Interviewer: The target is a DUF6894 domain-containing protein from Bradyrhizobium sp.: MPRYFFNVYHDRALIDDEGEELPDKHTAWKEATMTTGQMLQSMDGSFLPGTEWRLEVTDEFANPLYVIHVIAEKPR

The starting antibody Fv is: VH: QVQLKQSGPGLVQPGGSLSITCTVSGFSLTSAPDHWVRQSPGKGLEWLGVIFPYGIANYNTPFTSRLSINKDNSKSQVFFKMNSLQSNDTAIYYCARSKKGILLIMAYWGQGTLVTVSA VL: DIQMTQSPVILSVSPGERVSFSCRASQSVSKFLHWYQQRTNGSPRLLIKYATVLQSGIPSRFSGSGSGTDFTLSINSVESEDIADYYCQQLYSFPLTFGAGTKLELK

This is the structural model for those sequences.
């Protein structure tokens, strides 16, 4: 069973050193998108323009498989 | 290994408040999401909310006006507070923790706290 | 909200029999379906994650199958320690929801 790691980078890193066994990488991608949506919905103004929230999915060899970047910009 | 130990009251008057502390201990204890779930004969298992490692909480919609979940990472404690309890809030209340990281699987559960709201 | 429907309400079996528990979601939850066991006076215990993956420490007589809307938990040879309530739970979208459970009892 493949193992996948879900690392979050915002004001600090939340590194997943245990990982999760998932059937395949597509399941890992769906978990990543669900988590990103939950975090954005719950942030209540703590995501400041000019900062980045990033979720990185890796395999057990630390190869990146997916990256979700959330970037807030103030135009002009 | 990982243990969740719950405190809190057993009997609450109608309109009263409920406070439960969940203390997390174990070999690989780090920041992880913590859930609250209750179980009653009428509604079975009901998810109440989660607090993420950043201290941000997400509540099930019916509870948003009266439920507060907070945590103190330095003490490895999660705090559940619910106001305005009525008889249909009688249930066993559980804390549950995901594995390390941000995934939401409820891998570890507390022993439960029976809460009775008497008329 | 995604509703989880479990059937039957009660399963009555003799030790050694094969048993299956059904769980149906009101819309697709992909493989984000988990199974829990709860013995009398106990807390829920994670058995199967992502529909098919056995949690560490769970006996191999337990198995899960399904994807989308229809899911099955099976015990290939029931033991007396398996007498419990069994719940499915989706982790596809908020709010997280559980089925009403199926009680496994001895004949």
């Amino acid at each position: 069973m493949p193992r996948y790691f879900f690392n979050v980078y915002h004001d600090r890193a939340l590194i997943d050193d245990e990982g999760e066994e998932l059937p395949d990488k597509h399941t890992a991608w769906k978990e990543a998108t669900m988590t990103t949506g939950q975090m954005l919905q719950s942030m209540d103004g703590s995501f400041l323009p000019g900062t980045e929230w990033r979720l990185e999915v890796t395999d057990e060899f630390a190869n990146p498989l997916y990256v979700i970047h959330v970037i807030a910009e103030k135009p002009r | 290994q990982v243990q969740l130990k719950q405190s809190g009251p057993g009997l609450v008057q109608p309109g009263g408040s409920l406070s439960i502390t969940c203390t997390v201990s174990g070999f690989s204890l780090t920041s992880a999401p913590d859930h609250w779930v209750r179980q009653s004969p009428g509604k079975g298992l009901e998810w109440l909310g989660v607090i993420f490692p950043y201290g941000i909480a997400n509540y099930n919609t019916p509870f948003t006006s009266r439920l507060s979940i907070n945590k103190d990472n330095s003490k490895s404690q999660v705090f559940f507070k619910m106001n305005s309890l009525q008889s249909n809030d009688t249930a066993i209340y559980y804390c549950a923790r995901s594995k390390k990281g941000i995934l939401l699987i409820m891998a570890y559960w507390g022993q439960g706290t029976l809460v009775t709201v008497s008329a | 909200d995604i509703q989880m429907t479990q059937s039957p309400v009660i399963l009555s079996v003799s030790p050694g029999e094969r048993v299956s528990f059904s769980c149906r979601a009101s819309q697709s939850v992909s493989k984000f379906l988990h199974w829990y066991q709860q013995r009398t006076n106990g807390s829920p215990r994670l058995l199967i994650k992502y529909a098919t993956v056995l949690q560490s420490g769970i006996p191999s007589r337990f198995s899960g199958s399904g994807s989308g809307t229809d899911f099955t938990l099976s015990i290939n040879s029931v033991e007396s320690e398996d007498i419990a309530d069994y719940y499915c739970q989706q982790l596809y979208s908020f709010p997280l929801t559980f089925g009403a459970g199926t009680k496994l009892e001895l004949k």

Which site are we looking at?

Designer: A helical stretch of the target, including K30, E31, T35, Q38 and S42, together with strand residues F6 and V8 and loops carrying L14 and the acidic D16, E18 and E20. Antibody residues are marked HC or LC for heavy or light chain, and numbered sequentially along each. Every structure and outcome here reflects a prediction, with nothing measured at the bench.

Interviewer: What does LC F32W do?

Designer: It ranks worse. It enlarges an aromatic ring in CDR-L1, but neither the start nor the variant docks reliably, so contacts cannot say why.

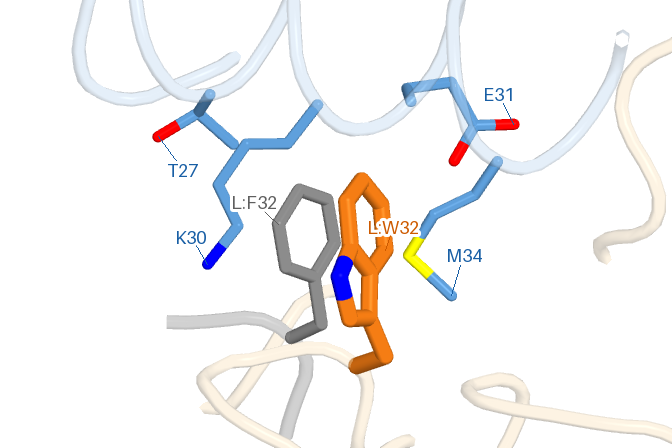
LC F32W near target T27, K30, E31 and M34, with the old side chain gray, the new one orange and target residues blue. The close-ups each come from a single predicted structure, whose polar contacts are dashed; the text goes by what most predictions agree on, which may be fewer bonds.

Interviewer: And HC K99N?

Designer: Predicted binding is reduced. CDR-H3 gives up a positive charge, and the antibody's placement remains uncertain.

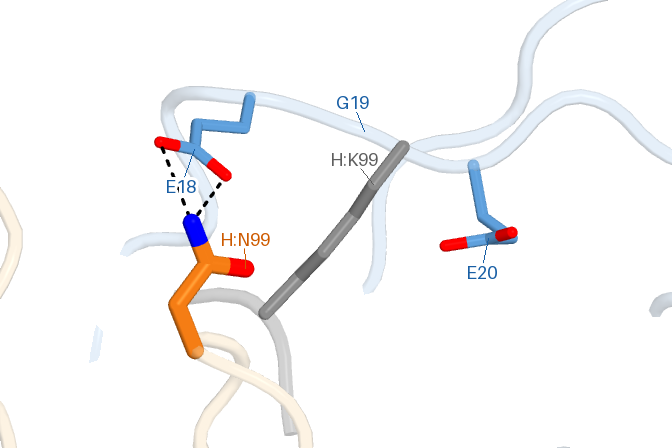
HC K99N with target E18, G19 and E20.

Interviewer: How about HC L103V?

Designer: It comes out behind in the prediction. Valine is a shorter, beta-branched hydrophobe for this CDR-H3 position, but there is no dependable interface to interpret.

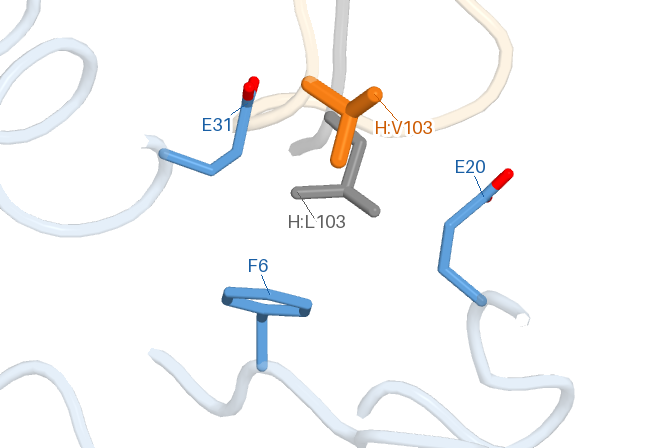
HC L103V with target F6, E20 and E31.

Interviewer: What if both positions change, as HC K99H/L103Y?

Designer: The pair ranks worse. Two rings enter the loop without settling the docking, and their effects cannot be separated.

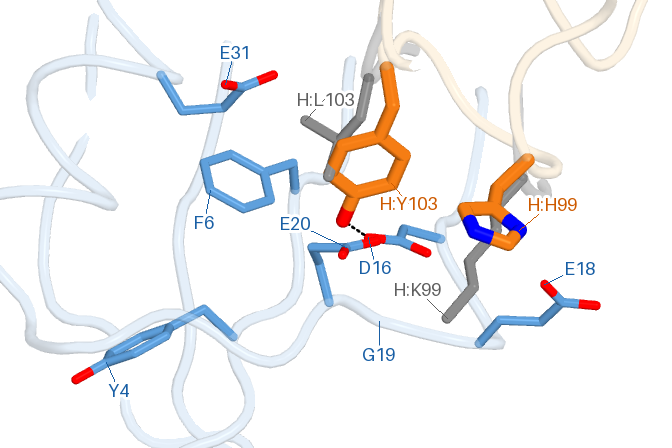
HC K99H/L103Y with target F6, D16, E18, E20 and E31.

Interviewer: What happens with LC V53A?

Designer: Predicted affinity decreases. Alanine trims hydrophobic surface from CDR-L2, though no trustworthy contacts show whether that is the cause.

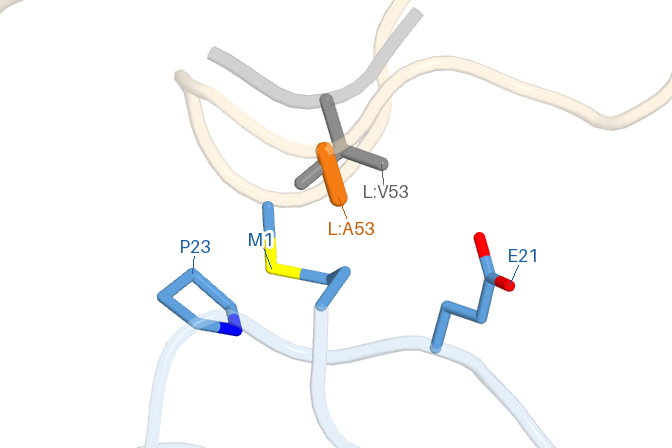
LC V53A with target M1, E21 and P23.

Interviewer: And HC L104V/LC Y50N?

Designer: This step ranks worse, so the start remains the working design. Both side chains shrink, and the binding mode stays unresolved.

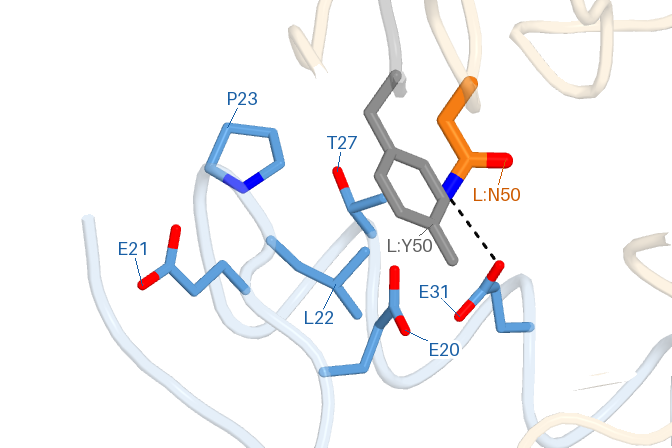
LC Y50N with target L22, P23, T27 and E31.

Interviewer: What about HC K100F/L104S?

Designer: Predicted binding is greatly improved, and this becomes the working design. A defined interface appears: HC F100 rests against target F6, L14 and D16, while HC S104 hydrogen-bonds to target E31. The ring plausibly suits a hydrophobic patch, and the hydroxyl gives glutamate a partner that leucine cannot. Since they arrive together, neither gets sole credit.

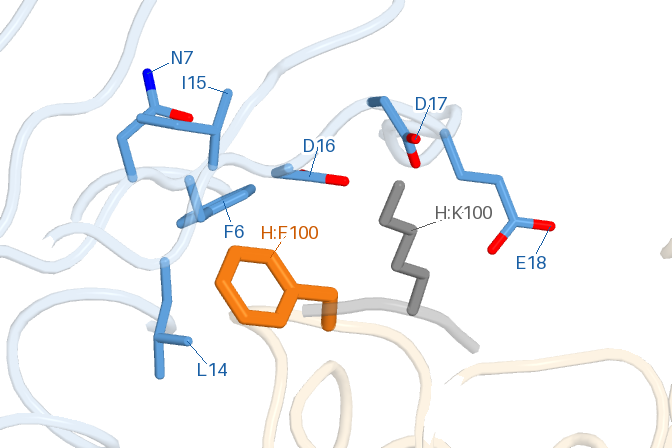
HC K100F with target F6, L14 and D16.

Interviewer: How does HC F100D fare?

Designer: It ranks far worse. The ring that met target F6, L14 and D16 is gone, and so is reliable docking. Aspartate would bring negative charge beside hydrophobic residues and another aspartate, which suggests the ring acts as an anchor.

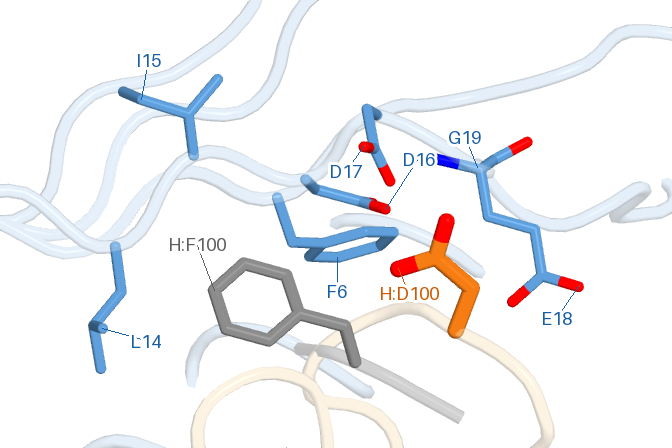
HC F100D laid onto the earlier design's pose, with target F6, L14 and D16.

Interviewer: And HC F52K, in CDR-H2?

Designer: Predicted affinity decreases sharply. Phenylalanine lies against target Q38, M39 and S42, whereas the lysine variant has no clear placement. A flexible, charged chain probably cannot replace a flat ring on that helix.

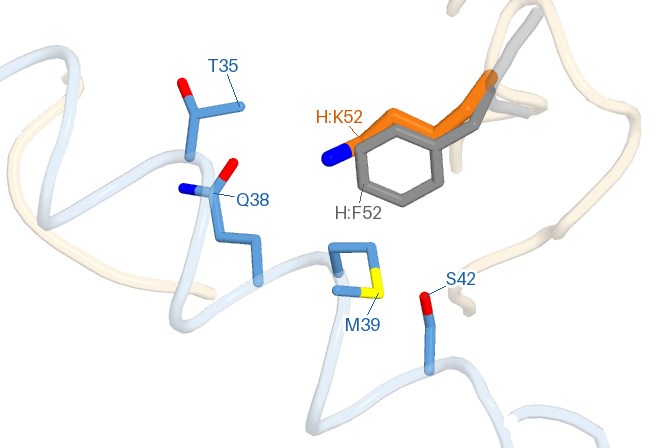
HC F52K with target Q38, M39 and S42.

Interviewer: What does HC L103F give?

Designer: It comes out behind in the prediction. Leucine touches target Q38, and phenylalanine reaches target M34 as well. The added contact does not explain the decline.

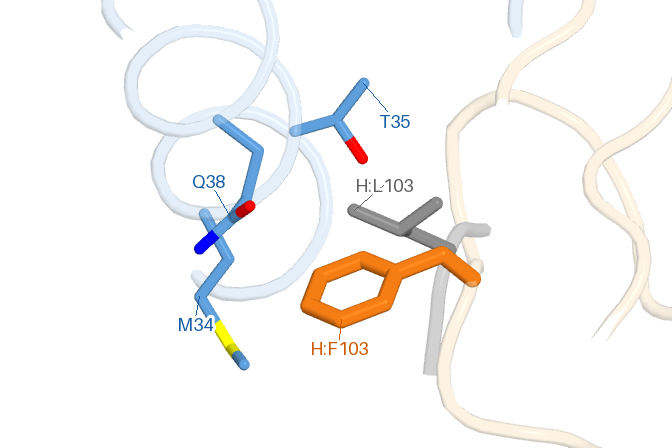
HC L103F with target M34, T35 and Q38.

Interviewer: What about LC Y92D, in CDR-L3?

Designer: It ranks better and joins the working design. The backbone hydrogen bond to target K30 stays, while tyrosine's packing against that lysine gives way to a salt bridge. Charge pairing is the likely benefit. Elsewhere, the HC L103 backbone gains a hydrogen bond to target E31, and LC F32 meets target E31 and M34.

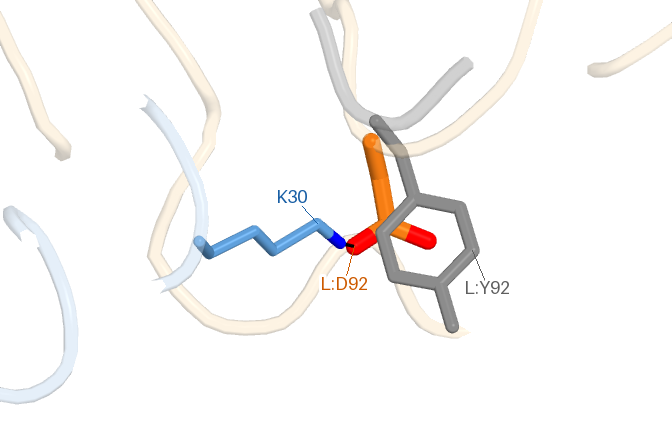
LC Y92D with target K30.

Interviewer: And HC L103Q?

Designer: Predicted binding is essentially unchanged, so leucine stays. Glutamine keeps the backbone bond to target E31 and contact with M34, but lets go of T35 and Q38. Other shifts may cancel out: HC Y54, for example, gains target S42 and loses H10.

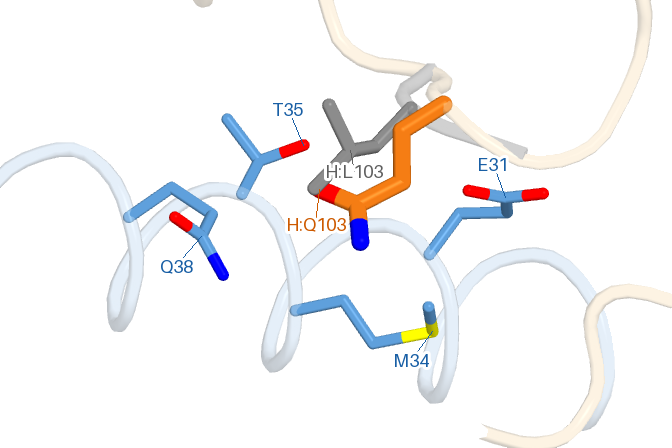
HC L103Q with target E31, M34, T35 and Q38.

Interviewer: How does HC I56K compare?

Designer: Predicted affinity increases, and the substitution is carried forward. Isoleucine touches target S42 and M43; lysine touches only S42 and forms no salt bridge. The benefit may be indirect, because nearby HC N58 gains hydrogen bonds to the backbone of target Q38 and S42 and settles against Q41.

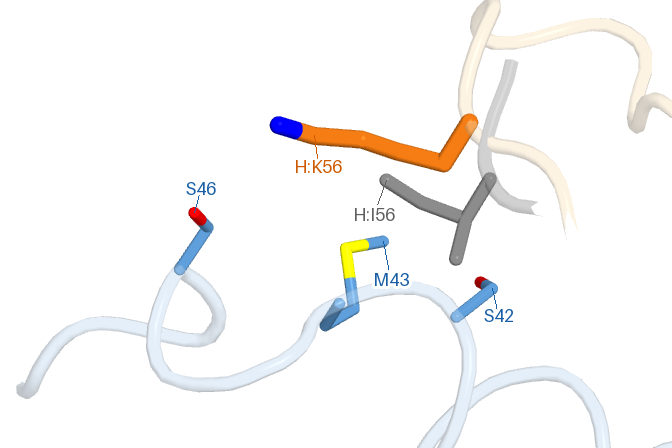
HC I56K with target S42, M43 and S46.

Interviewer: With that lysine present, what does HC L103Q do?

Designer: Now it ranks worse. Leucine contacts target T35 and Q38. Glutamine contacts M34 and T35, hydrogen-bonding to T35 and, through its backbone, to E31. However, HC N58 loses its bonds to target Q38 and its contact with Q41, which may outweigh the gains. The same substitution can fare differently in a new background.

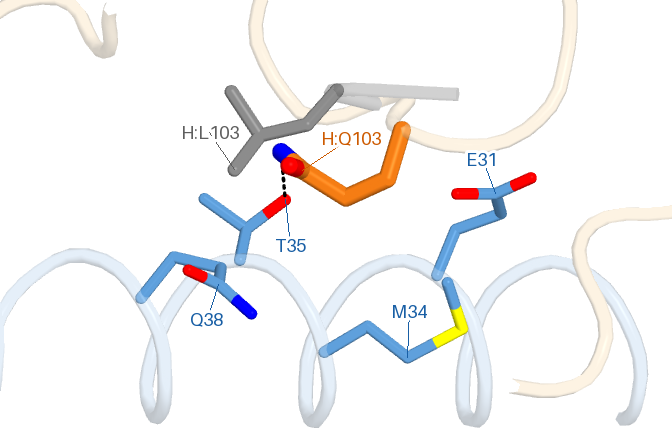
HC L103Q beside target E31, M34, T35 and Q38.

Interviewer: What about HC K56Y/N58Q?

Designer: That comes out far behind in the prediction. Tyrosine still meets target S42, but glutamine only grazes Q38, losing asparagine's hydrogen bonds. A new salt bridge between LC K31 and target D24 does not compensate. The longer amide probably fits the helix poorly, though this step does not isolate it.

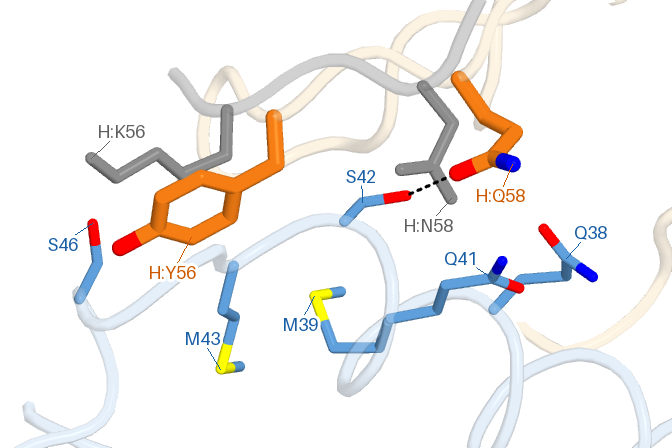
HC K56Y/N58Q with target Q38, Q41 and S42.

Interviewer: And HC P53E/LC S30Y?

Designer: It ranks about level, leaving the working design as it is. HC position 53 trades packing against target L14 for a salt bridge with R12. LC position 30, previously without a stable contact, just brushes target D24 and T27. A new charge pair need not bring a net gain.

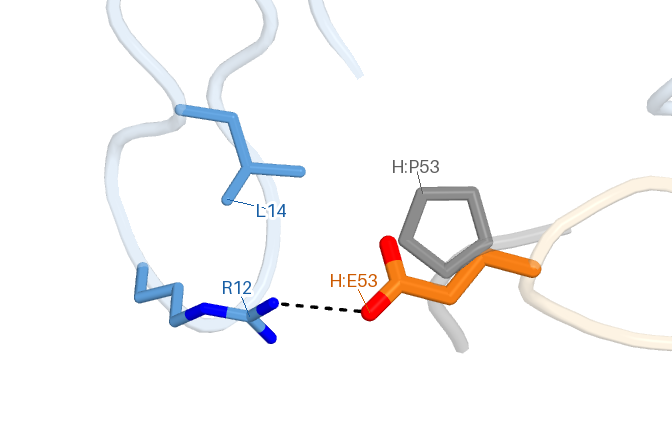
HC P53E with target R12 and L14.

Interviewer: What happens with HC F27I/F52K?

Designer: Predicted binding is greatly reduced. HC F27 has no lasting target contact, while HC F52 leans on target Q38 and S42, and the variant no longer docks convincingly. HC F52K alone caused a similar drop, so it is the likelier cause.

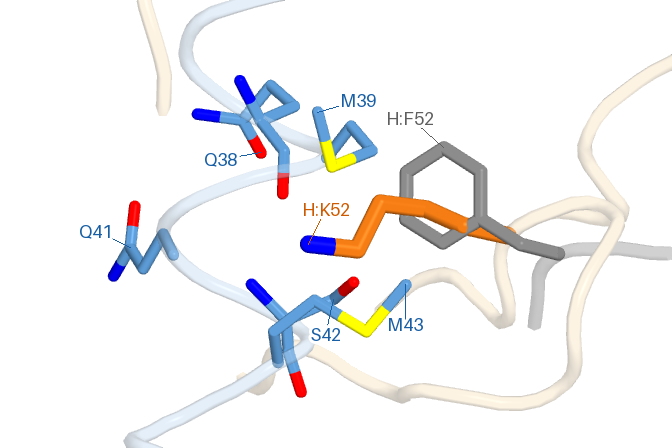
HC F52K laid onto the earlier design's pose, with target Q38, M39 and S42.

Interviewer: Which design is best overall?

Designer: The one carrying HC I56K/K100F/L104S and LC Y92D, which ranks far better than the start: VH: QVQLKQSGPGLVQPGGSLSITCTVSGFSLTSAPDHWVRQSPGKGLEWLGVIFPYGKANYNTPFTSRLSINKDNSKSQVFFKMNSLQSNDTAIYYCARSKFGILSIMAYWGQGTLVTVSA VL: DIQMTQSPVILSVSPGERVSFSCRASQSVSKFLHWYQQRTNGSPRLLIKYATVLQSGIPSRFSGSGSGTDFTLSINSVESEDIADYYCQQLDSFPLTFGAGTKLELK

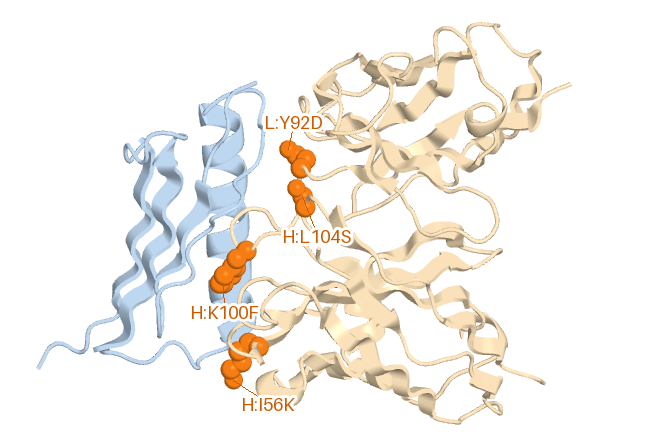
The final complex, with the target pale blue, the binder pale orange and side chains that differ from the start as orange spheres.

Interviewer: So what does this target want from a binder?

Designer: In CDR-H3, the predictions favor an aromatic ring at HC 100 against target V8, L14 and T35, together with a small hydroxyl at HC 104 for target E31. They also favor keeping HC K99, which forms salt bridges with target D16 and E18 in the final model, and leucine at HC 103, where no replacement tried ranks better.

In CDR-H2, they favor HC F52 lying along the helix, the short amide of HC N58 bonding to its backbone, and lysine at HC 56. On the light chain, they favor aspartate at LC 92 facing target K30, with LC F32, Y50 and V53 retained for packing. HC Y54, HC I102 and LC K49 also make modelled contacts, but their alternatives are untested.

The clearest things to avoid are charged replacements for the rings at HC 52 and HC 100, and substitutions that disturb the hydrogen bonds of HC N58. Extra contacts alone do not ensure better predicted binding.